Mutations in a helical minibinder against an LptE family protein

Target, an LptE family protein from a Saprospiraceae bacterium: MTTYFVDNFQNDAIGAPGDLHQRFTEGLRAKIRNESRLTYNEQNPDIEFSGRIVRFSITPESPQAGNTVALNKFEITVSVDYFNNKDESKNWKSKQFTFFRTFESDKDFISIQDALIDEIFKQLYENVFNEAFTGW

Starting binder, 85 residues: SQEAVLAVLEVHQRSFEDRMKEFEAAGNDKAKVQELVNSMKGGHTRFQNQINKAKEPSPDILEIIEKFEKRYEEGLALMEERRDQ

The site covered several strands of the target and their adjoining loops. From binder helix 1, Val8 and Val11 lay against target Phe83, while Glu10, Asp18 and Arg19 formed salt bridges with target Lys93, Arg52 and Asp7, respectively. From helix 2, Arg46 paired with target Asp7 and Glu48, and Gln50 hydrogen-bonded to target Glu48 and Asn85. All structures and binding changes here were computed, not measured. Each variant was compared with its parent, the best design up to that point.

The D18L+R19N+E22Y substitutions sharply reduced predicted affinity. In the parent, these helix 1 positions made salt bridges to target Arg52 and Asp7 and a hydrogen bond to target Gln10. The variant could not be placed reliably, perhaps because removing three charges spoiled the match to this polar surface.

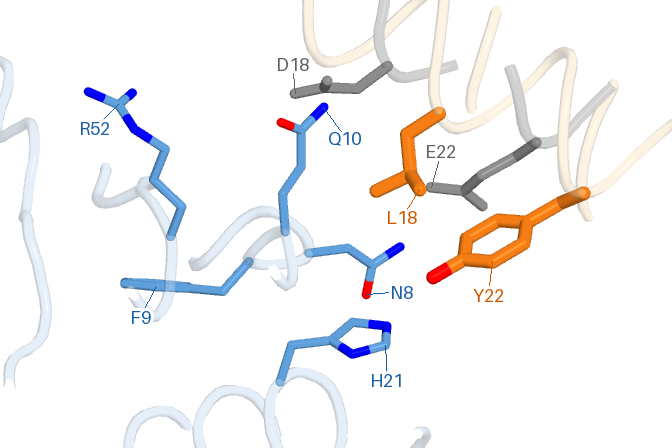
D18L and E22Y near target Asn8, Gln10 and Arg52, with old side chains in gray, new ones in orange and target residues in blue. In every panel, a dashed line is a polar contact in that particular model; the text counts only contacts that most of the models share.

The predicted effect of E10D+T45V+Q50E was much weaker binding, and no dependable pose emerged. Binder Thr45 had only grazed target Gln43. The other mutations seemed more suspect: Asp10 shortened the binder's reach toward target Lys93, and Glu50 put an acid where an amide had hydrogen-bonded to the acidic target Glu48.

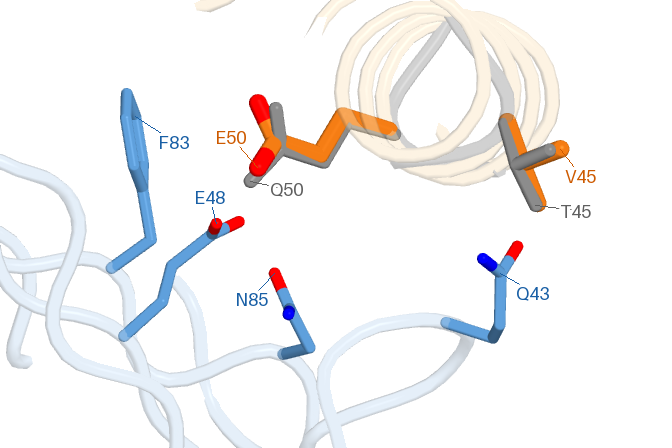
Q50E and T45V laid onto the parent's pose, with target Gln43, Glu48, Phe83 and Asn85.

R46K+N49H+K53G: a far worse predicted binder, with no settled placement. Binder Arg46 had rested against target Phe5 and Pro45 while engaging two acids, an arrangement that lysine's single amine may not support. Binder Asn49 and Lys53 had hydrogen-bonded to target Asn44 and the Asn85 backbone, so any of the mutations could have contributed.

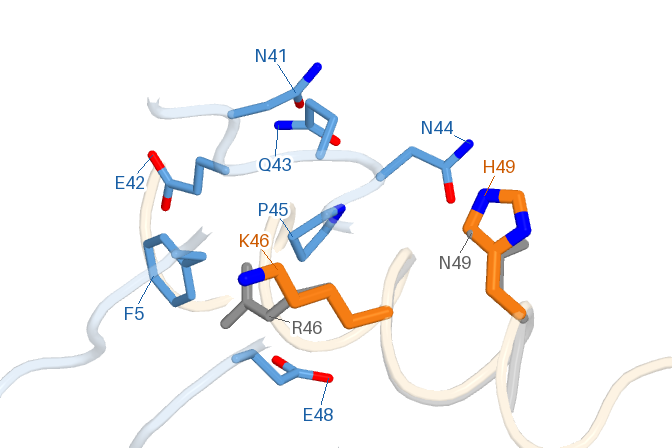
R46K and N49H laid onto the parent's pose, with target Phe5, Asn44, Pro45 and Glu48.

The E10D+R19M+K53E variant, modelled with the target, seemed a much weaker binder. Its pose was uncertain. Besides shortening the partner of target Lys93, it removed the positive charge facing target Asp7 and replaced a hydrogen-bond donor to the target Asn85 backbone with an acid. A more negative binder may have suited this acid-rich site poorly.

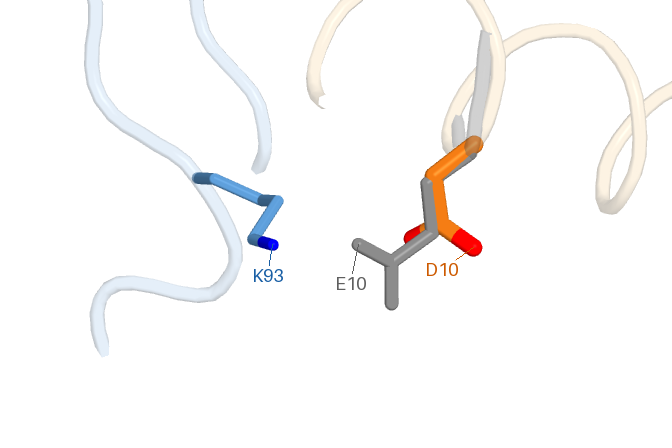
E10D laid onto the parent's pose, beside target Lys93.

With V11D+R19Y+Q50H engineered in, the binder was predicted to be a far looser partner, and no trustworthy complex formed. Binder Val11 had sat against target Asp81, Phe83 and Lys93, so aspartate there would probably face both a like charge and a nonpolar ring. The other mutations put rigid rings in place of flexible polar side chains.

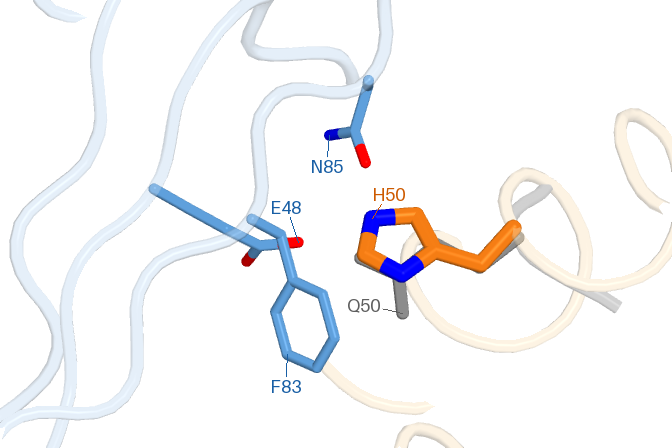
Q50H laid onto the parent's pose, with target Glu48, Phe83 and Asn85.

The D18N+R19F+E22K variant's computed binding fell far below the parent's. It neutralized the partners of target Arg52 and Asp7 and reversed the charge facing target Gln10. As with the earlier changes at these positions, there was no reliable pose from which to read new contacts.

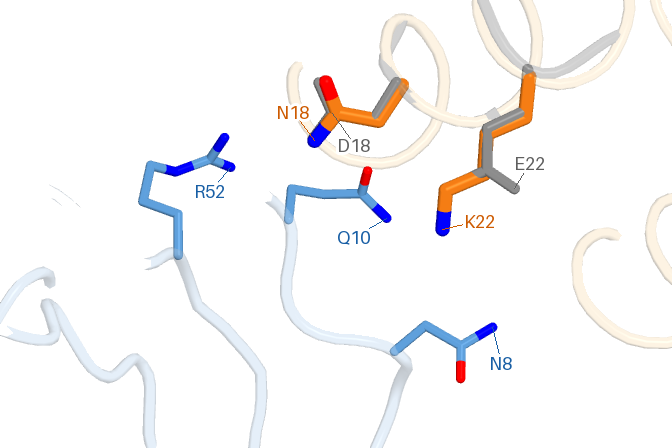
D18N and E22K laid onto the parent's pose, with target Asn8, Gln10 and Arg52.

The A7I+R14K+R19A substitutions greatly reduced predicted affinity and left the pose unresolved. Binder Ala7 had only brushed target Lys93, and binder Arg14 had lain against target Arg52 despite their like charges. Every variant that removed the positive charge at binder position 19 had fared badly, although none changed it alone.

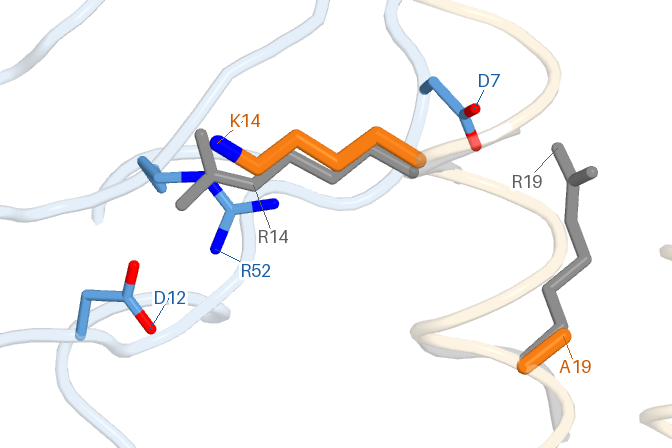
R14K and R19A near target Asp7, Asp12 and Arg52.

The predicted effect of V8I+A54V+D60E was stronger binding. Binder Ile8 met target Phe83 as valine had, and its extra carbon may have fitted the ring more closely. Binder positions 54, in a loop, and 60, in helix 3, made no lasting target contact before or after, though indirect effects remained possible. All three mutations were carried forward.

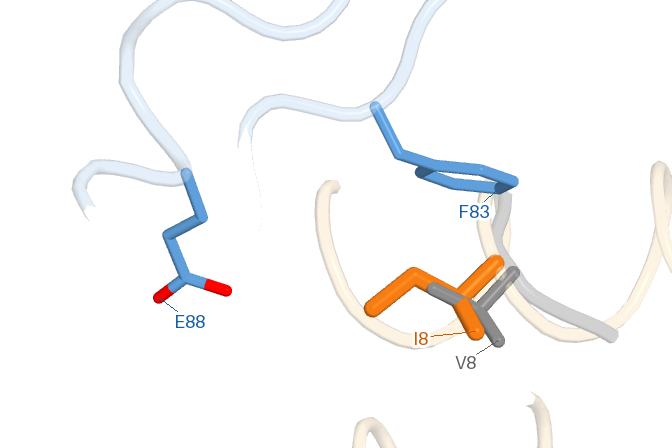
V8I beside target Phe83 and Glu88.

A7W+S39R+I51Y: a far better predicted binder. Where alanine had scarcely reached the target, binder Trp7 lay against target Asp81, Phe83, Asn91, Trp92 and Lys93 and hydrogen-bonded to Asp81. Its broad indole was the most plausible source of the gain, since binder Arg39 only skimmed target Asn8 and Glu42, and binder Tyr51 stayed off the interface.

Elsewhere, binder Arg14 and Ser15 gained hydrogen bonds to target Gln10 and Asp7. Binder Glu10 and Asp18 lost their salt bridges, which suggested that those pairings were dispensable. This variant became the parent.

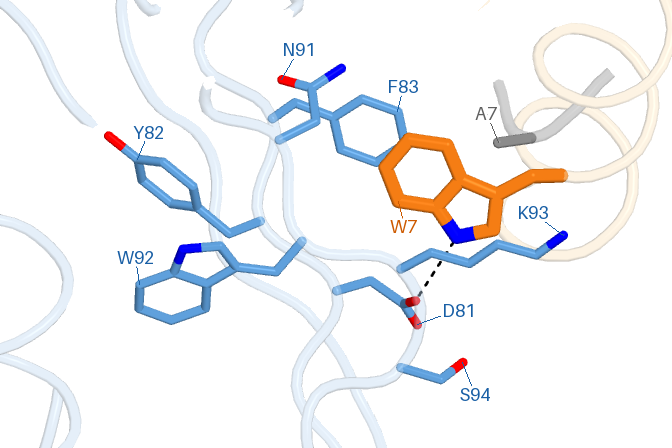
A7W among target Asp81, Phe83, Asn91, Trp92 and Lys93.

The modelled R14Q+R39E+R46P variant appeared a much weaker binder, without a convincing pose. In the parent, Arg14 had formed a salt bridge with target Asp81, and Arg46 with target Asp7 and Glu48. Losing three arginines probably weakened the modelled attraction to the site, and proline may also have distorted helix 2.

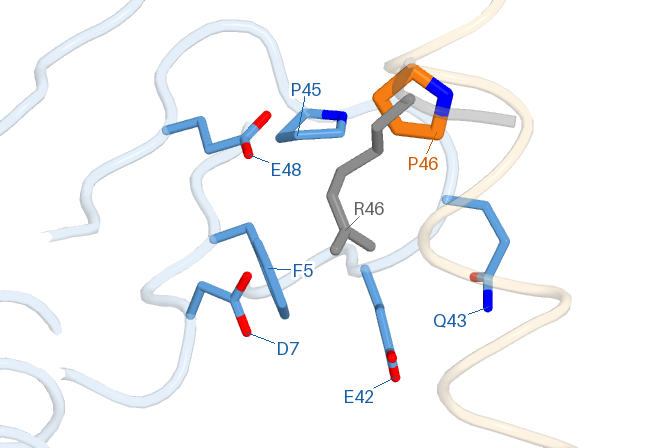
R46P laid onto the parent's pose, with target Phe5, Asp7, Glu42 and Glu48.

Engineering in W7Q+Q50K+K53R gave the target a looser predicted partner. Binder Gln7 still met target Phe83 and Lys93 and hydrogen-bonded to the Trp92 backbone, but gave up target Asp81 and Asn91. Binder Lys50 formed a salt bridge with target Glu48, and binder Arg53 hydrogen-bonded to target Asn44. These new polar contacts apparently did not repay the loss of the indole and of hydrogen bonds farther along helix 1.

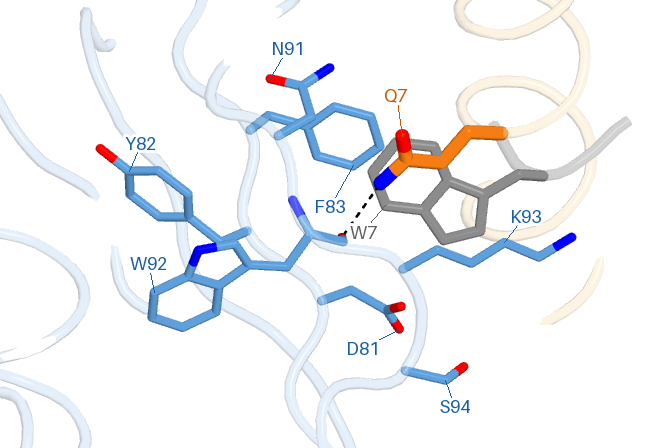
W7Q among target Asp81, Phe83, Asn91, Trp92 and Lys93.

The F16L+N28D+G42A variant outperformed the parent in predicted binding. Binder Gly42 had hardly reached target Glu42, whereas alanine settled against target Glu42 and Gln43. Its methyl may have filled a small gap and steadied helix 2. Binder positions 16 and 28 remained off the interface.

Binder Ser1 and Ala4 also picked up target Glu88, while binder Trp7 lost its hydrogen bond and Val11 drew away from target Asp81 and Phe83. All three mutations were kept in the new parent.

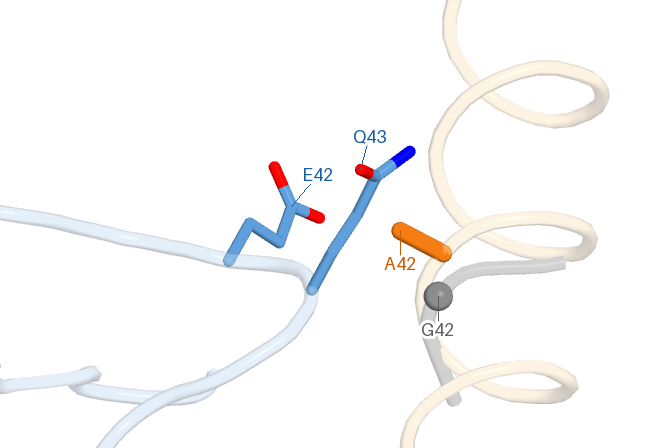
G42A beside target Glu42 and Gln43.

The S1V+A4K+E22D substitutions reduced predicted affinity. Binder Ser1 had hydrogen-bonded to target Glu88 and binder Ala4 had leaned on it, but neither replacement held that contact, despite lysine's complementary charge. The shorter binder Asp22 only grazed target Asn8, to which glutamate had hydrogen-bonded. The loss may have reflected loosening at both ends of helix 1.

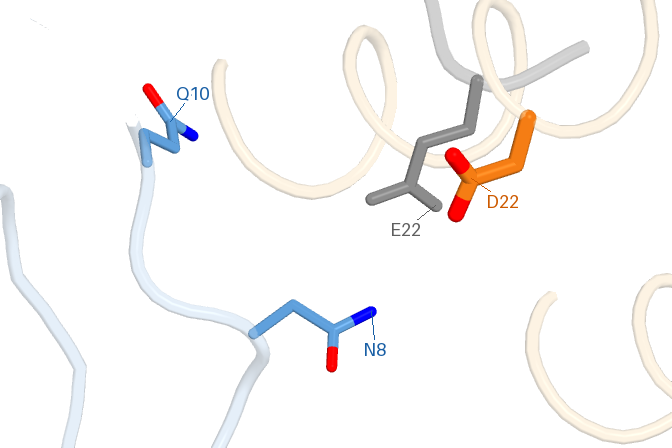
E22D near target Asn8 and Gln10.

The expected effect of A4G+I8L+K53I was much weaker binding, with no credible modelled placement. Glycine removed the methyl that met target Glu88, leucine changed the branching against target Phe83, and isoleucine's side chain could not hydrogen-bond to target Asn85. Glycine may also have frayed the start of helix 1.

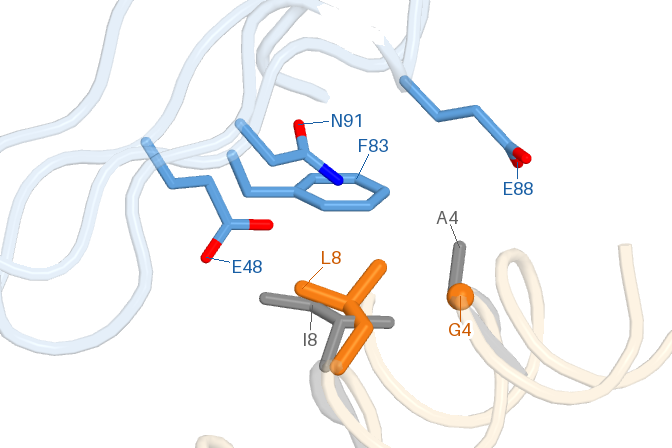
I8L and A4G laid onto the parent's pose, with target Phe83, Glu88 and Asn91.

S1H+A42T+K53Y: a far worse binder in the prediction. The binder took a different pose in which none of the new residues held a target contact, whereas their predecessors had reached target Glu88, Glu42, Gln43 and Asn85. Branched threonine may have been too bulky at binder position 42, but the shift obscured the cause.

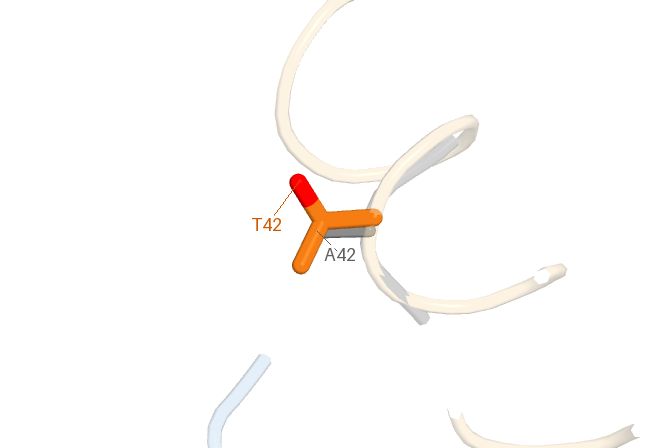
A42T, with the parent laid onto the variant's pose.

The H12Q+E22D+R46M variant, modelled in complex, seemed a much weaker binder. In the parent, His12 and Arg46 both engaged target Glu48. Here the pose changed: binder Gln12 and Met46 lay against target Trp136, Gln12 hydrogen-bonded to the target Thr134 backbone, and binder Asp22 had no steady partner. The contacts around target Glu48 had probably helped set the orientation.

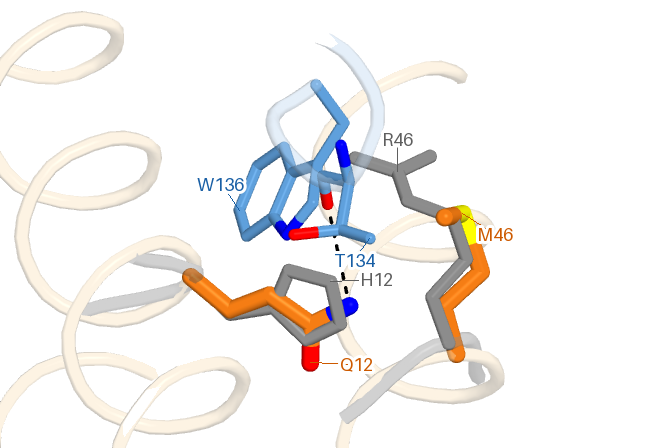
R46M and H12Q near target Thr134 and Trp136, with the parent laid onto the variant's pose.

With S1Y+H12N+K53Y built in, the target was predicted to find the binder a far looser partner. No pose was well supported. The replaced residues had hydrogen-bonded to target Glu88, Glu48 and Asn85, and two bulky tyrosines and a shorter asparagine may have fitted those spots poorly.

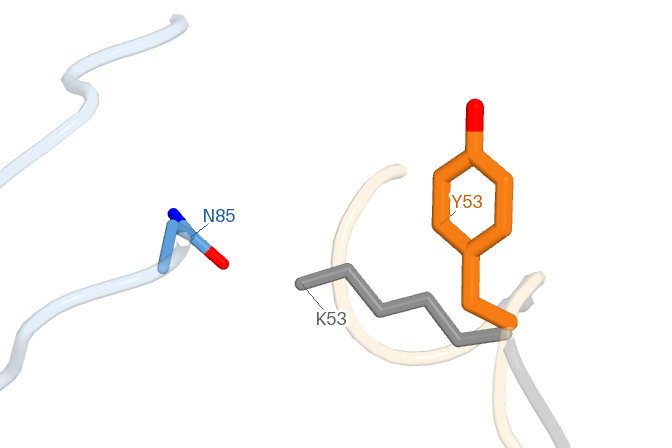
K53Y laid onto the parent's pose, beside target Asn85.

The R19K+R39L+Q50M variant's computed binding roughly paralleled the parent's. Binder Lys19 kept the charge but only brushed target Asp7, and binder Leu39 stayed peripheral. Binder Met50 still lay against target Phe83, without glutamine's hydrogen bond to target Asn85. Binder Glu22 and Lys53 also lost hydrogen bonds, perhaps offset by new contacts from binder Asn49 to target Gln43 and Asn44. The parent was retained.

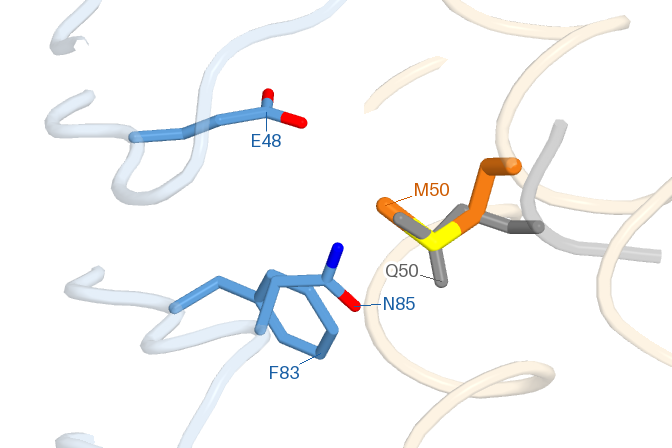
Q50M beside target Glu48, Phe83 and Asn85.

The A4S+Q13M+R14G substitutions greatly reduced predicted affinity. Binder Gly14 gave up the salt bridge to target Asp81 and may have destabilized helix 1. Binder Ser4 lacked alanine's contact with target Glu88, and binder Ser1 let go of that residue too. Binder position 13 was off the interface in both designs.

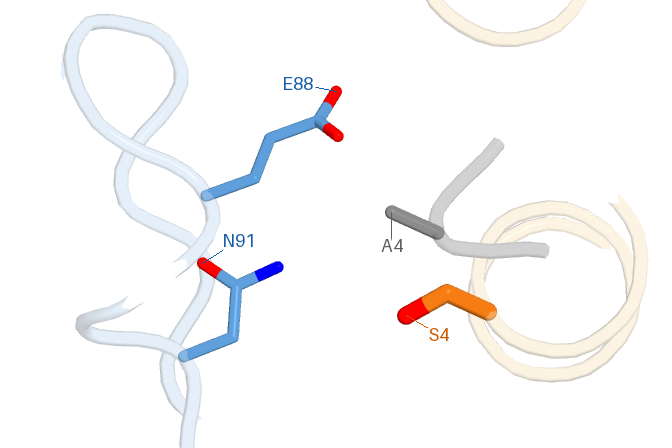
A4S near target Glu88 and Asn91.

The best design combined V8I+A54V+D60E, A7W+S39R+I51Y and F16L+N28D+G42A. It was predicted to bind far better than the start, with a confidently modelled interface.

Final binder: SQEAVLWILEVHQRSLEDRMKEFEAAGDDKAKVQELVNRMKAGHTRFQNQYNKVKEPSPEILEIIEKFEKRYEEGLALMEERRDQ

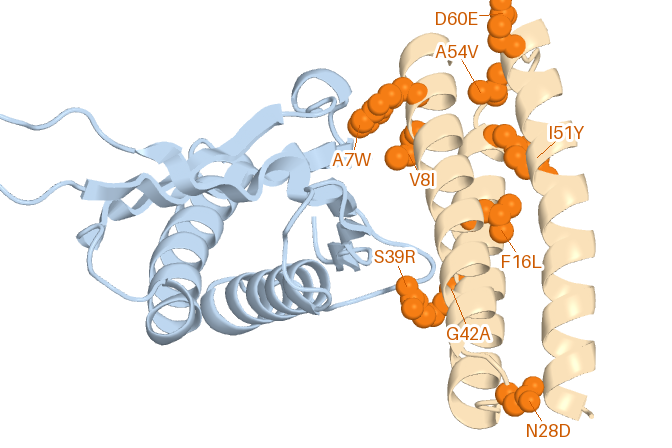
The final complex, with the target in pale blue, the binder in pale orange and side chains that differ from the start as orange spheres.

The predictions favored nonpolar cover for target Phe83, surrounded by polar and positively charged partners. On binder helix 1, that meant a large aromatic at position 7, where tryptophan spanned target Asp81 to Phe83 and Asn91 to Lys93, with isoleucine beside it at 8. Small binder residues Ser1 and Ala4 suited target Glu88, while binder His12, Arg14 and Ser15 addressed target Glu48, Asp81 and Asp7. Position 19 appeared to accept either arginine or lysine.

On binder helix 2, the predictions favored alanine at 42, arginine at 46 against target Phe5 and Glu48, an uncharged, flexible glutamine or methionine at 50, and lysine at 53 near target Asn85. They disfavored removing positive charges that faced target acids, adding acids near target Glu48 or Asp81, shortening binder Glu22, enlarging binder Ser1 or Ala42, and putting glycine or proline into the contacting helices. Because every mutation was tested with others, each of these preferences remained an inference.